Designing a nanobody against TusB

The target is the sulfurtransferase TusB from Pseudomonadota: MILHTVNKSPSTSNTLQECLYSASSGDSVLFIEDGVYGATSAFKERLRDDLSYFVLQNDAAARGLSACLLTGQCQPVDYSGFVELTEQADSVCSWF

The starting nanobody, numbered sequentially rather than by an antibody scheme: EVQLLESGGGEVQPGGSLRLSCAASGFTISDGLMSWYRQAPGKQREWVSTIYRSGGTVYAESVKGRFTISRDNAKNTLYLQMSSLRAEDTAVYYCARFSSSGSSSSSIGSFVWGQGTLVTVKP

Predicted complex (target, then binder):
């Protein structure tokens, strides 16, 4: 299992699309920084059903997105959760 | 087969307390993230709290300081201690498991859900 981190908004960058094209079934995606826009209902149709999604809670809150997140499809985590996910992954792939 | 069964819901007065339980079978609850979610009538399912493999916890702002997530690894059971309950806490509460090894199902993400337990905070 690879943990992919995405830090660019899908509205301004192809970073999420590139990540989703490259990810293997069962991988995890963590939305951070501006990437948290990818965890909203506006971009739901771009997400794969065979991946697991996480969103950094502080980054979403800083952008006013807490009410817009795909609850039940994307797991909110804090910075401790980010560390936990990184430690549990076989490797981490950063998409910027 | 992975199963999650919630219990402990019921009716309670504002300011009251309840403890929810989630009995897990088919997997070890300490091997992944475990979460509580809730869904009020007519609303989307809302995240409440998560306990990490390490035992670290995180809470939604709306419940921070009032709810405590915990687990008993010997009983393979997840708990949610709720206190200072308010009318807006009325919902069906679900426990959920996230698997770090990915999912064999076609559902979005690797979440496995319980059937839910109803909590009603009467005005």

Everything said here about structures and binding comes from computational predictions, not from measurements.

1. What happens to the starting design, our first incumbent, with S35→Y/T50→R/F111→R? Predicted affinity falls sharply. All three positions originally meet Q75 on a target strand: S35 in CDR1 and T50 in CDR2 hydrogen-bond to it, while F111 in CDR3 rests against it. The mutant has no reliable placement on TusB, perhaps because bulky side chains crowd a spot that suits small hydroxyl groups.

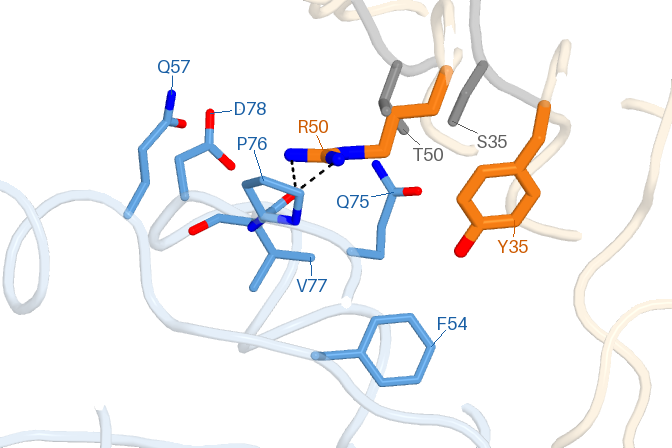
T50→R and S35→Y near target F54, Q75 and P76, with old side chains in gray, new ones in orange and target residues in blue. Dashes in these pictures mark polar contacts in a single prediction; the description keeps to bonds found in a majority of the models.

2. How does S35→T/F111→Q compare? Predicted affinity is about level, so the incumbent stays. Threonine retains a small side chain with a hydroxyl, and the hydrogen bond to target Q75 survives, while the new Q111 only grazes target S52 and Q75. The binder's W47 trades target Q57 for T71, and its V58 leaves target D78. An aromatic ring at 111 appears dispensable here.

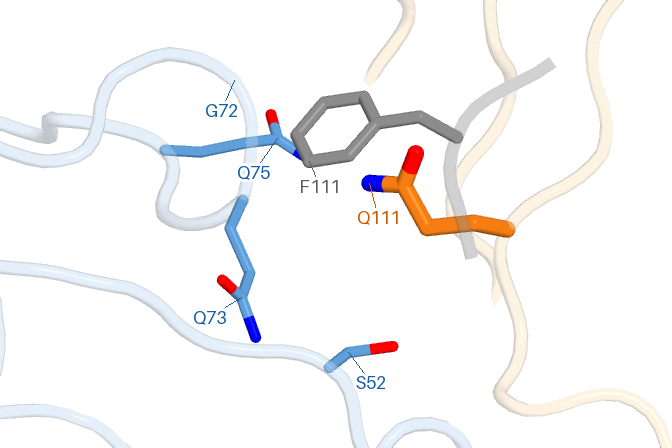
F111→Q beside target S52, G72, Q73 and Q75.

3. What does S35→G/Y52→L do? The predicted effect is strongly negative. In the incumbent, Y52 of CDR2 hydrogen-bonds to the side chain and backbone of target D78 and lies against S80, G81 and E84 on the adjoining helix. Leucine cannot make those bonds, and glycine removes the hydroxyl that meets target Q75. Either loss could explain why no convincing complex emerges.

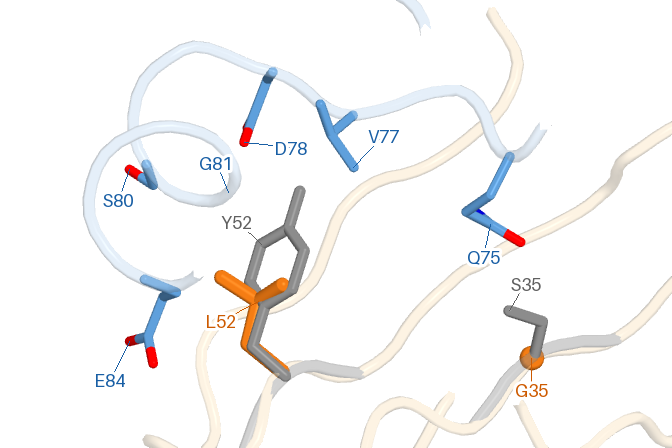
Y52→L and S35→G, overlaid on the incumbent's pose, with target Q75, D78 and E84.

4. Does Y52→T/V58→H change the picture? Predicted affinity drops far below the incumbent's, and the binding mode becomes uncertain. Both CDR2 positions originally touch target D78. Threonine has a hydroxyl but probably lacks the reach of tyrosine, while histidine puts a polar ring where valine made a compact nonpolar contact.

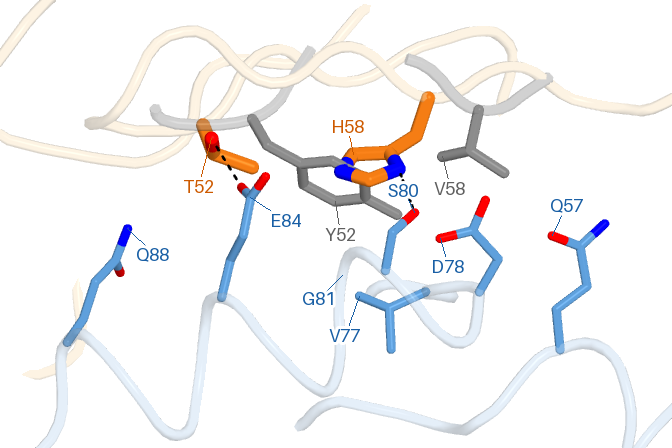
Y52→T and V58→H near target Q57, D78 and E84.

5. Where does T50→K/S100→A/I108→R lead? To a large fall in predicted affinity, with no dependable docking. The CDR3 residues S100 and I108 only brush target M1 and Q73, respectively, whereas T50 hydrogen-bonds to target Q75. A long, charged lysine in that short-range role is a plausible culprit, though the swaps are not tested separately.

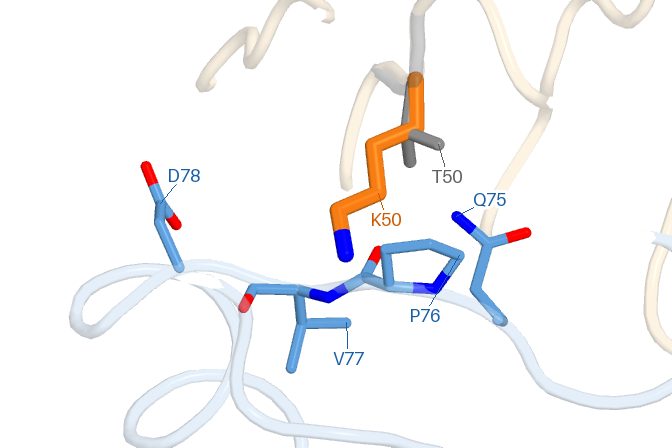
T50→K, overlaid on the incumbent's pose, with target Q75, P76, V77 and D78.

6. How does Y52→K/R53→H/F98→V fare? Its predicted affinity is much lower. The incumbent uses Y52 around target D78, R53 of CDR2 to hydrogen-bond with target Q88, and F98 of CDR3 to cover target S52 and F54. The mutant finds no clear orientation. Lysine might seem a match for acidic D78, but charge may be a poor substitute for the aromatic surfaces removed.

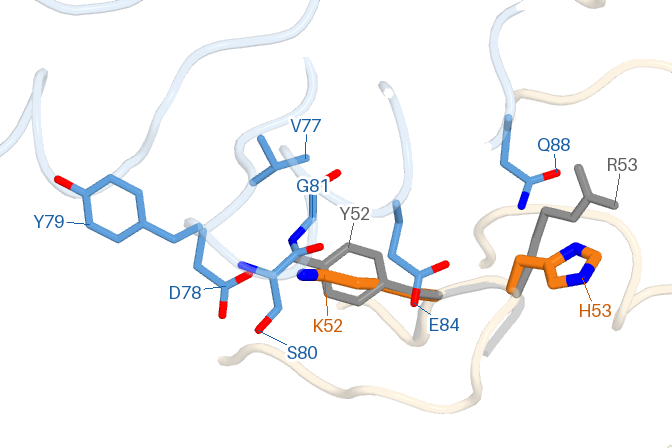
Y52→K and R53→H, superimposed on the incumbent's pose, with target D78, E84 and Q88.

7. What about S54→H/V58→R/G109→V? Predicted affinity falls steeply. Before the swaps, S54 in CDR2 hydrogen-bonds to target E84, V58 leans on target D78, and G109 in CDR3 skims target D49 and L51. Every replacement is larger, and valine also restricts the backbone more than glycine does. Crowding or an altered loop could be responsible, but there is no trustworthy complex to inspect.

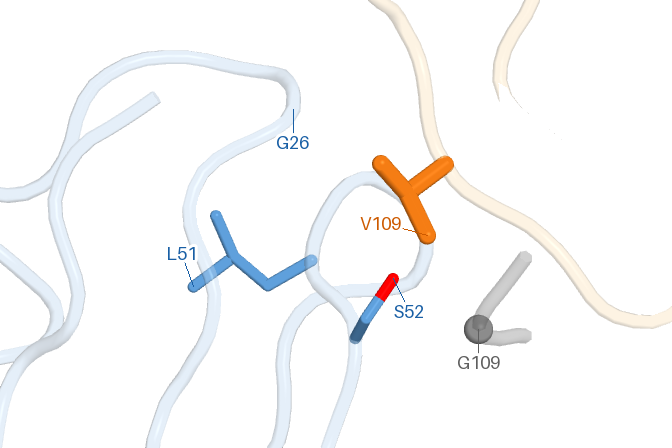
G109→V, overlaid on the incumbent's pose, with target G26, L51 and S52.

8. What comes of Y52→N/V58→E/I108→D? The predicted effect is negative and large, leaving the nanobody's position unresolved. Asparagine is much shorter than the tyrosine it replaces, and glutamate brings a negative charge to a position that touches target D78. Repulsion is a reasonable guess. The aspartate is harder to judge, since I108 had little contact to lose.

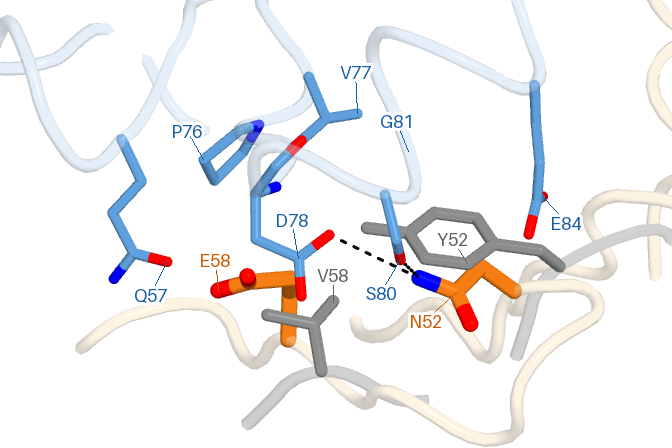
Y52→N and V58→E near target Q57, V77, D78 and E84.

9. How does the design respond to S35→Q/G109→F? With a steep loss of predicted affinity and no settled binding mode. Glutamine can hydrogen-bond, but it may be too long to meet target Q75 as serine does. Phenylalanine, meanwhile, adds a large ring where glycine passed close to target D49 and L51.

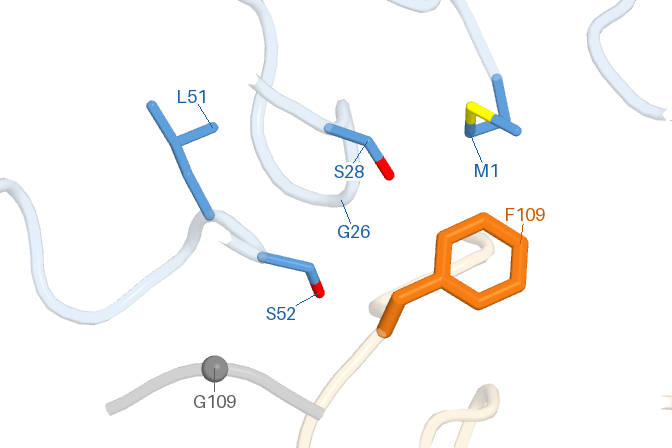
G109→F, superimposed on the incumbent's pose, with target M1, S28, L51 and S52.

10. What is the effect of Y52→D/G102→S? Predicted affinity falls a long way, and no credible complex forms. G102 in CDR3 has no lasting contact with TusB, so suspicion rests on position 52, where aspartate removes the ring and places an acid near target D78 and E84. An effect of serine on loop shape cannot be excluded.

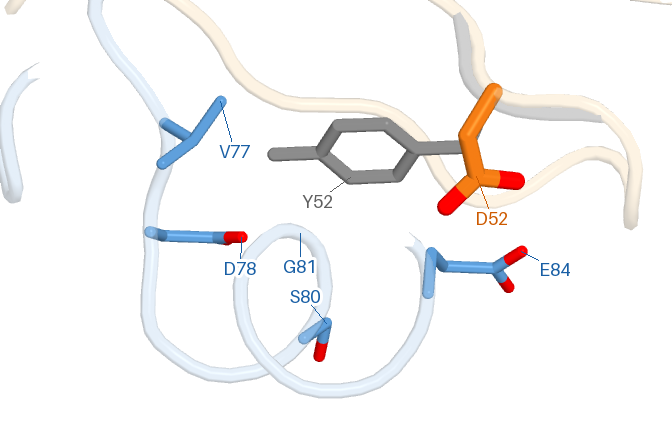
Y52→D, overlaid on the incumbent's pose, with target D78, S80, G81 and E84.

11. And Y52→R/S106→Y? The predicted effect is again strongly negative, with no reliable placement. Arginine could in principle pair with target D78 or E84, but its flexible chain may not reproduce tyrosine's fit against the helix. S106 in CDR3 had no regular partner, so the contacts say little about that swap.

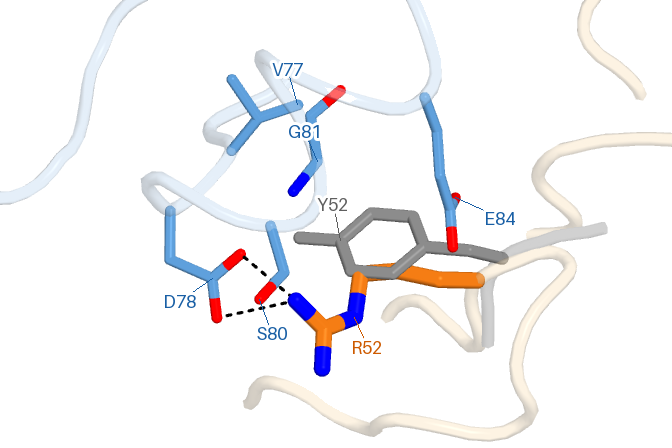
Y52→R among target V77, D78, S80, G81 and E84.

12. What does R53→H/S54→K bring? Predicted affinity hardly moves, and the incumbent remains. H53 preserves the hydrogen bond to target Q88, though not arginine's packing there. K54 lies against target E84, bonds to it through the binder's backbone and forms a salt bridge with target E87. Elsewhere, F98 gains contact with target Q75 and Y52 loses target S80. The gains and losses may simply cancel: a new salt bridge need not improve a design.

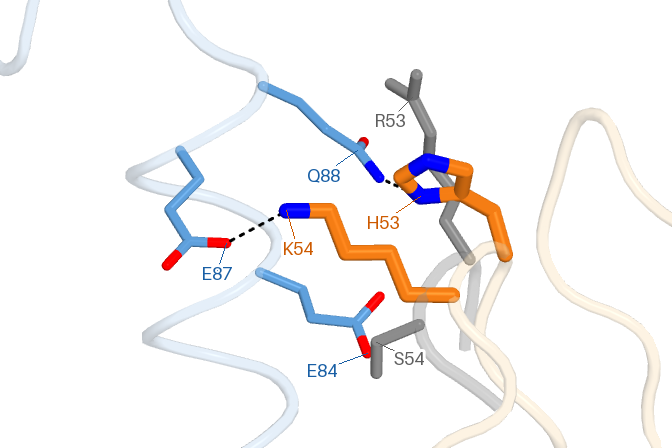
R53→H and S54→K facing target E84, E87 and Q88.

13. How does Y52→T/R53→D/G109→V turn out? Predicted affinity is far lower, and the docking is uncertain. The tyrosine that engaged target D78 is gone, and the arginine that bonded to target Q88 becomes an acid near target E84 and E87. That looks electrostatically unfavorable, but both other swaps have already appeared in poor mutants, so the blame cannot be assigned.

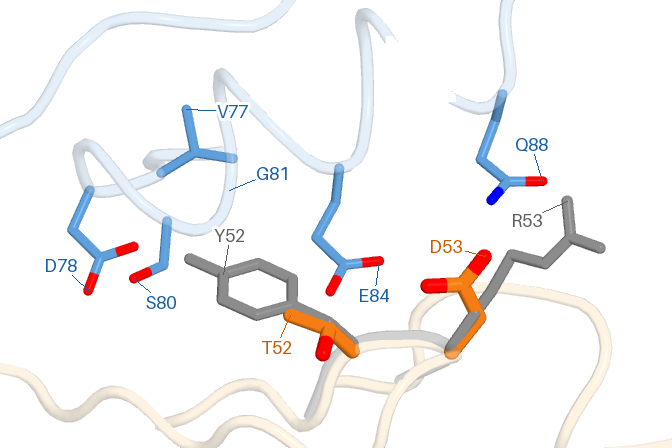
Y52→T and R53→D, overlaid on the incumbent's pose, with target D78, E84 and Q88.

14. What follows from S35→K/Y59→F/G102→I? A large drop in predicted affinity, without a well-defined complex. Y59 in CDR2 only lightly touches target Q57, and G102 has no stable contact. The clearest loss is the small hydroxyl that bonds to target Q75, and lysine may be too long for that site, as suspected for glutamine and tyrosine.

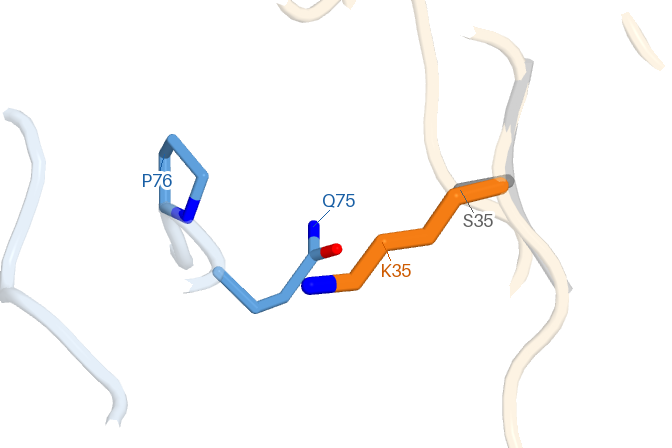
S35→K, superimposed on the incumbent's pose, with target Q75 and P76.

15. What happens with L33→M/F98→L/I108→Y? Predicted affinity rises, and this mutant becomes the incumbent. In CDR1, L33 scarcely reached target F54, whereas the longer, flexible M33 settles against F54, V77 and L85. L98 keeps contact with target F54 but gives up S52, and Y108 rests on target D49 instead of grazing Q73. The binder also gains packing from R45 to target T71 and from F111 to target C74, plus a backbone hydrogen bond from Y59 to target Q57. Better coverage of the hydrophobic patch is a likely explanation, though no single swap can claim the credit.

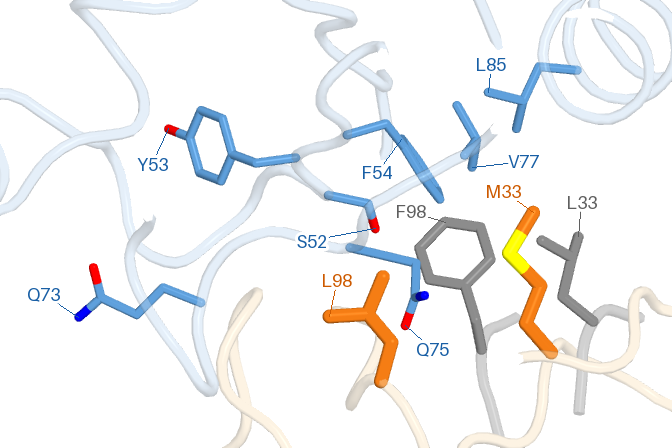
L33→M and F98→L near target S52, F54, V77 and L85.

16. How does S35→M/Y52→F/S107→F compare with the new incumbent? Predicted affinity falls heavily, and the swaps are discarded. Phenylalanine keeps the ring at 52 but lacks the hydroxyl for bonding to target D78. Methionine likewise removes the hydroxyl facing target Q75, while S107 in CDR3 had only brushed target D49. With no convincing complex and several swaps at once, the importance of those hydroxyls remains an inference.

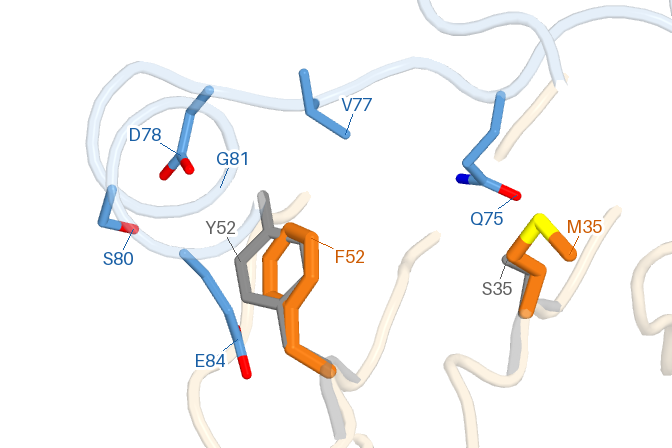
Y52→F and S35→M, overlaid on the incumbent's pose, with target Q75, D78 and E84.

17. What does V58→L/S100→G do? Predicted affinity rises sharply, and both swaps are kept. V58 touched only target D78, but leucine, one carbon larger and still nonpolar, also reaches Q57 and V77. G100 gives up a faint contact with target S52. The whole nanobody shifts: its D31 backbone bonds to target Q88, and M33 leaves target F54 and V77 to pack against E84 and bond to it through its own backbone. The binder's Y37 loses target T71. Leucine's wider reach, a more flexible CDR3 or both could underlie the gain.

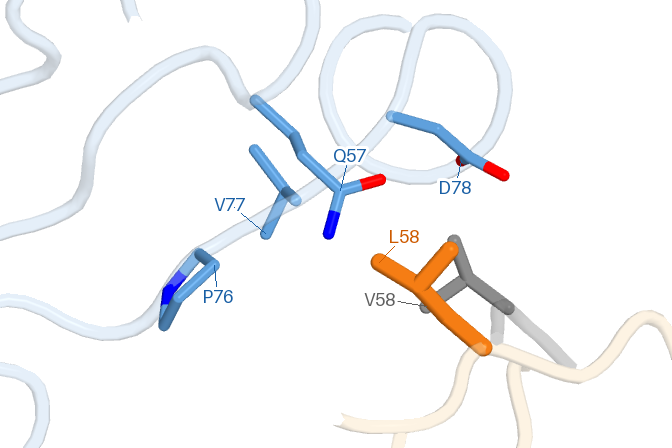
V58→L beside target Q57, P76, V77 and D78.

The best design carries L33→M/V58→L/F98→L/S100→G/I108→Y, from mutants 15 and 17. Its predicted affinity is far above that of the start, and its interface is modelled with confidence.

Its sequence is: EVQLLESGGGEVQPGGSLRLSCAASGFTISDGMMSWYRQAPGKQREWVSTIYRSGGTLYAESVKGRFTISRDNAKNTLYLQMSSLRAEDTAVYYCARLSGSGSSSSSYGSFVWGQGTLVTVKP

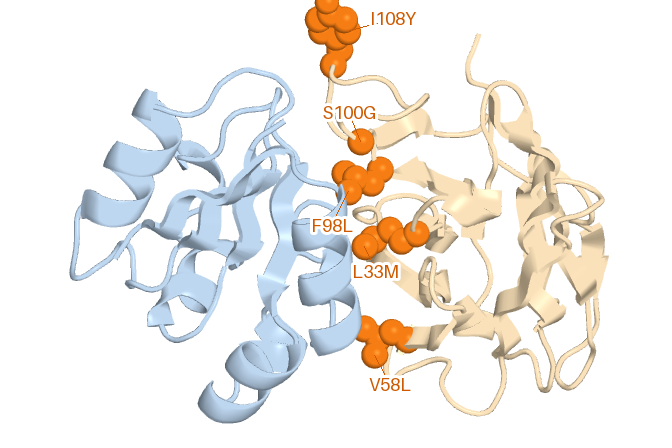
The final complex, with TusB in pale blue, the nanobody in pale orange and side chains that differ from the start as orange spheres.

So what does TusB want from a binder? The predictions favor small hydroxyl side chains around target Q75: serine or threonine at binder position 35, and threonine at 50. In the final complex, framework residues Y37 and W47 also meet Q75, while R45 bonds backbone to backbone with target G72. Tyrosine is favored at binder position 52, where it combines hydrogen bonding to target D78 with a flat surface against S80 and G81. Every mutant that replaces it fares much worse, although each carries other swaps too.

Around these polar anchors, the predictions favor medium-sized nonpolar side chains: methionine at 33 against target E84 and L85, leucine at 58 across target Q57, V77 and D78, and leucine at 98, which joins the binder's F111 on target F54. Binder positions 53 and 54 seem more forgiving, accepting histidine and lysine together beside the target's acidic helix.

The predictions argue against glycine or large side chains at binder position 35, long basic ones at 50, and histidine or charged ones at 58. Enlarging the binder's G109 or placing acids near target D78, E84 and E87 also looks risky. These cautions all come from combined swaps, so they are firmest where the pattern repeats most often, at positions 35 and 52.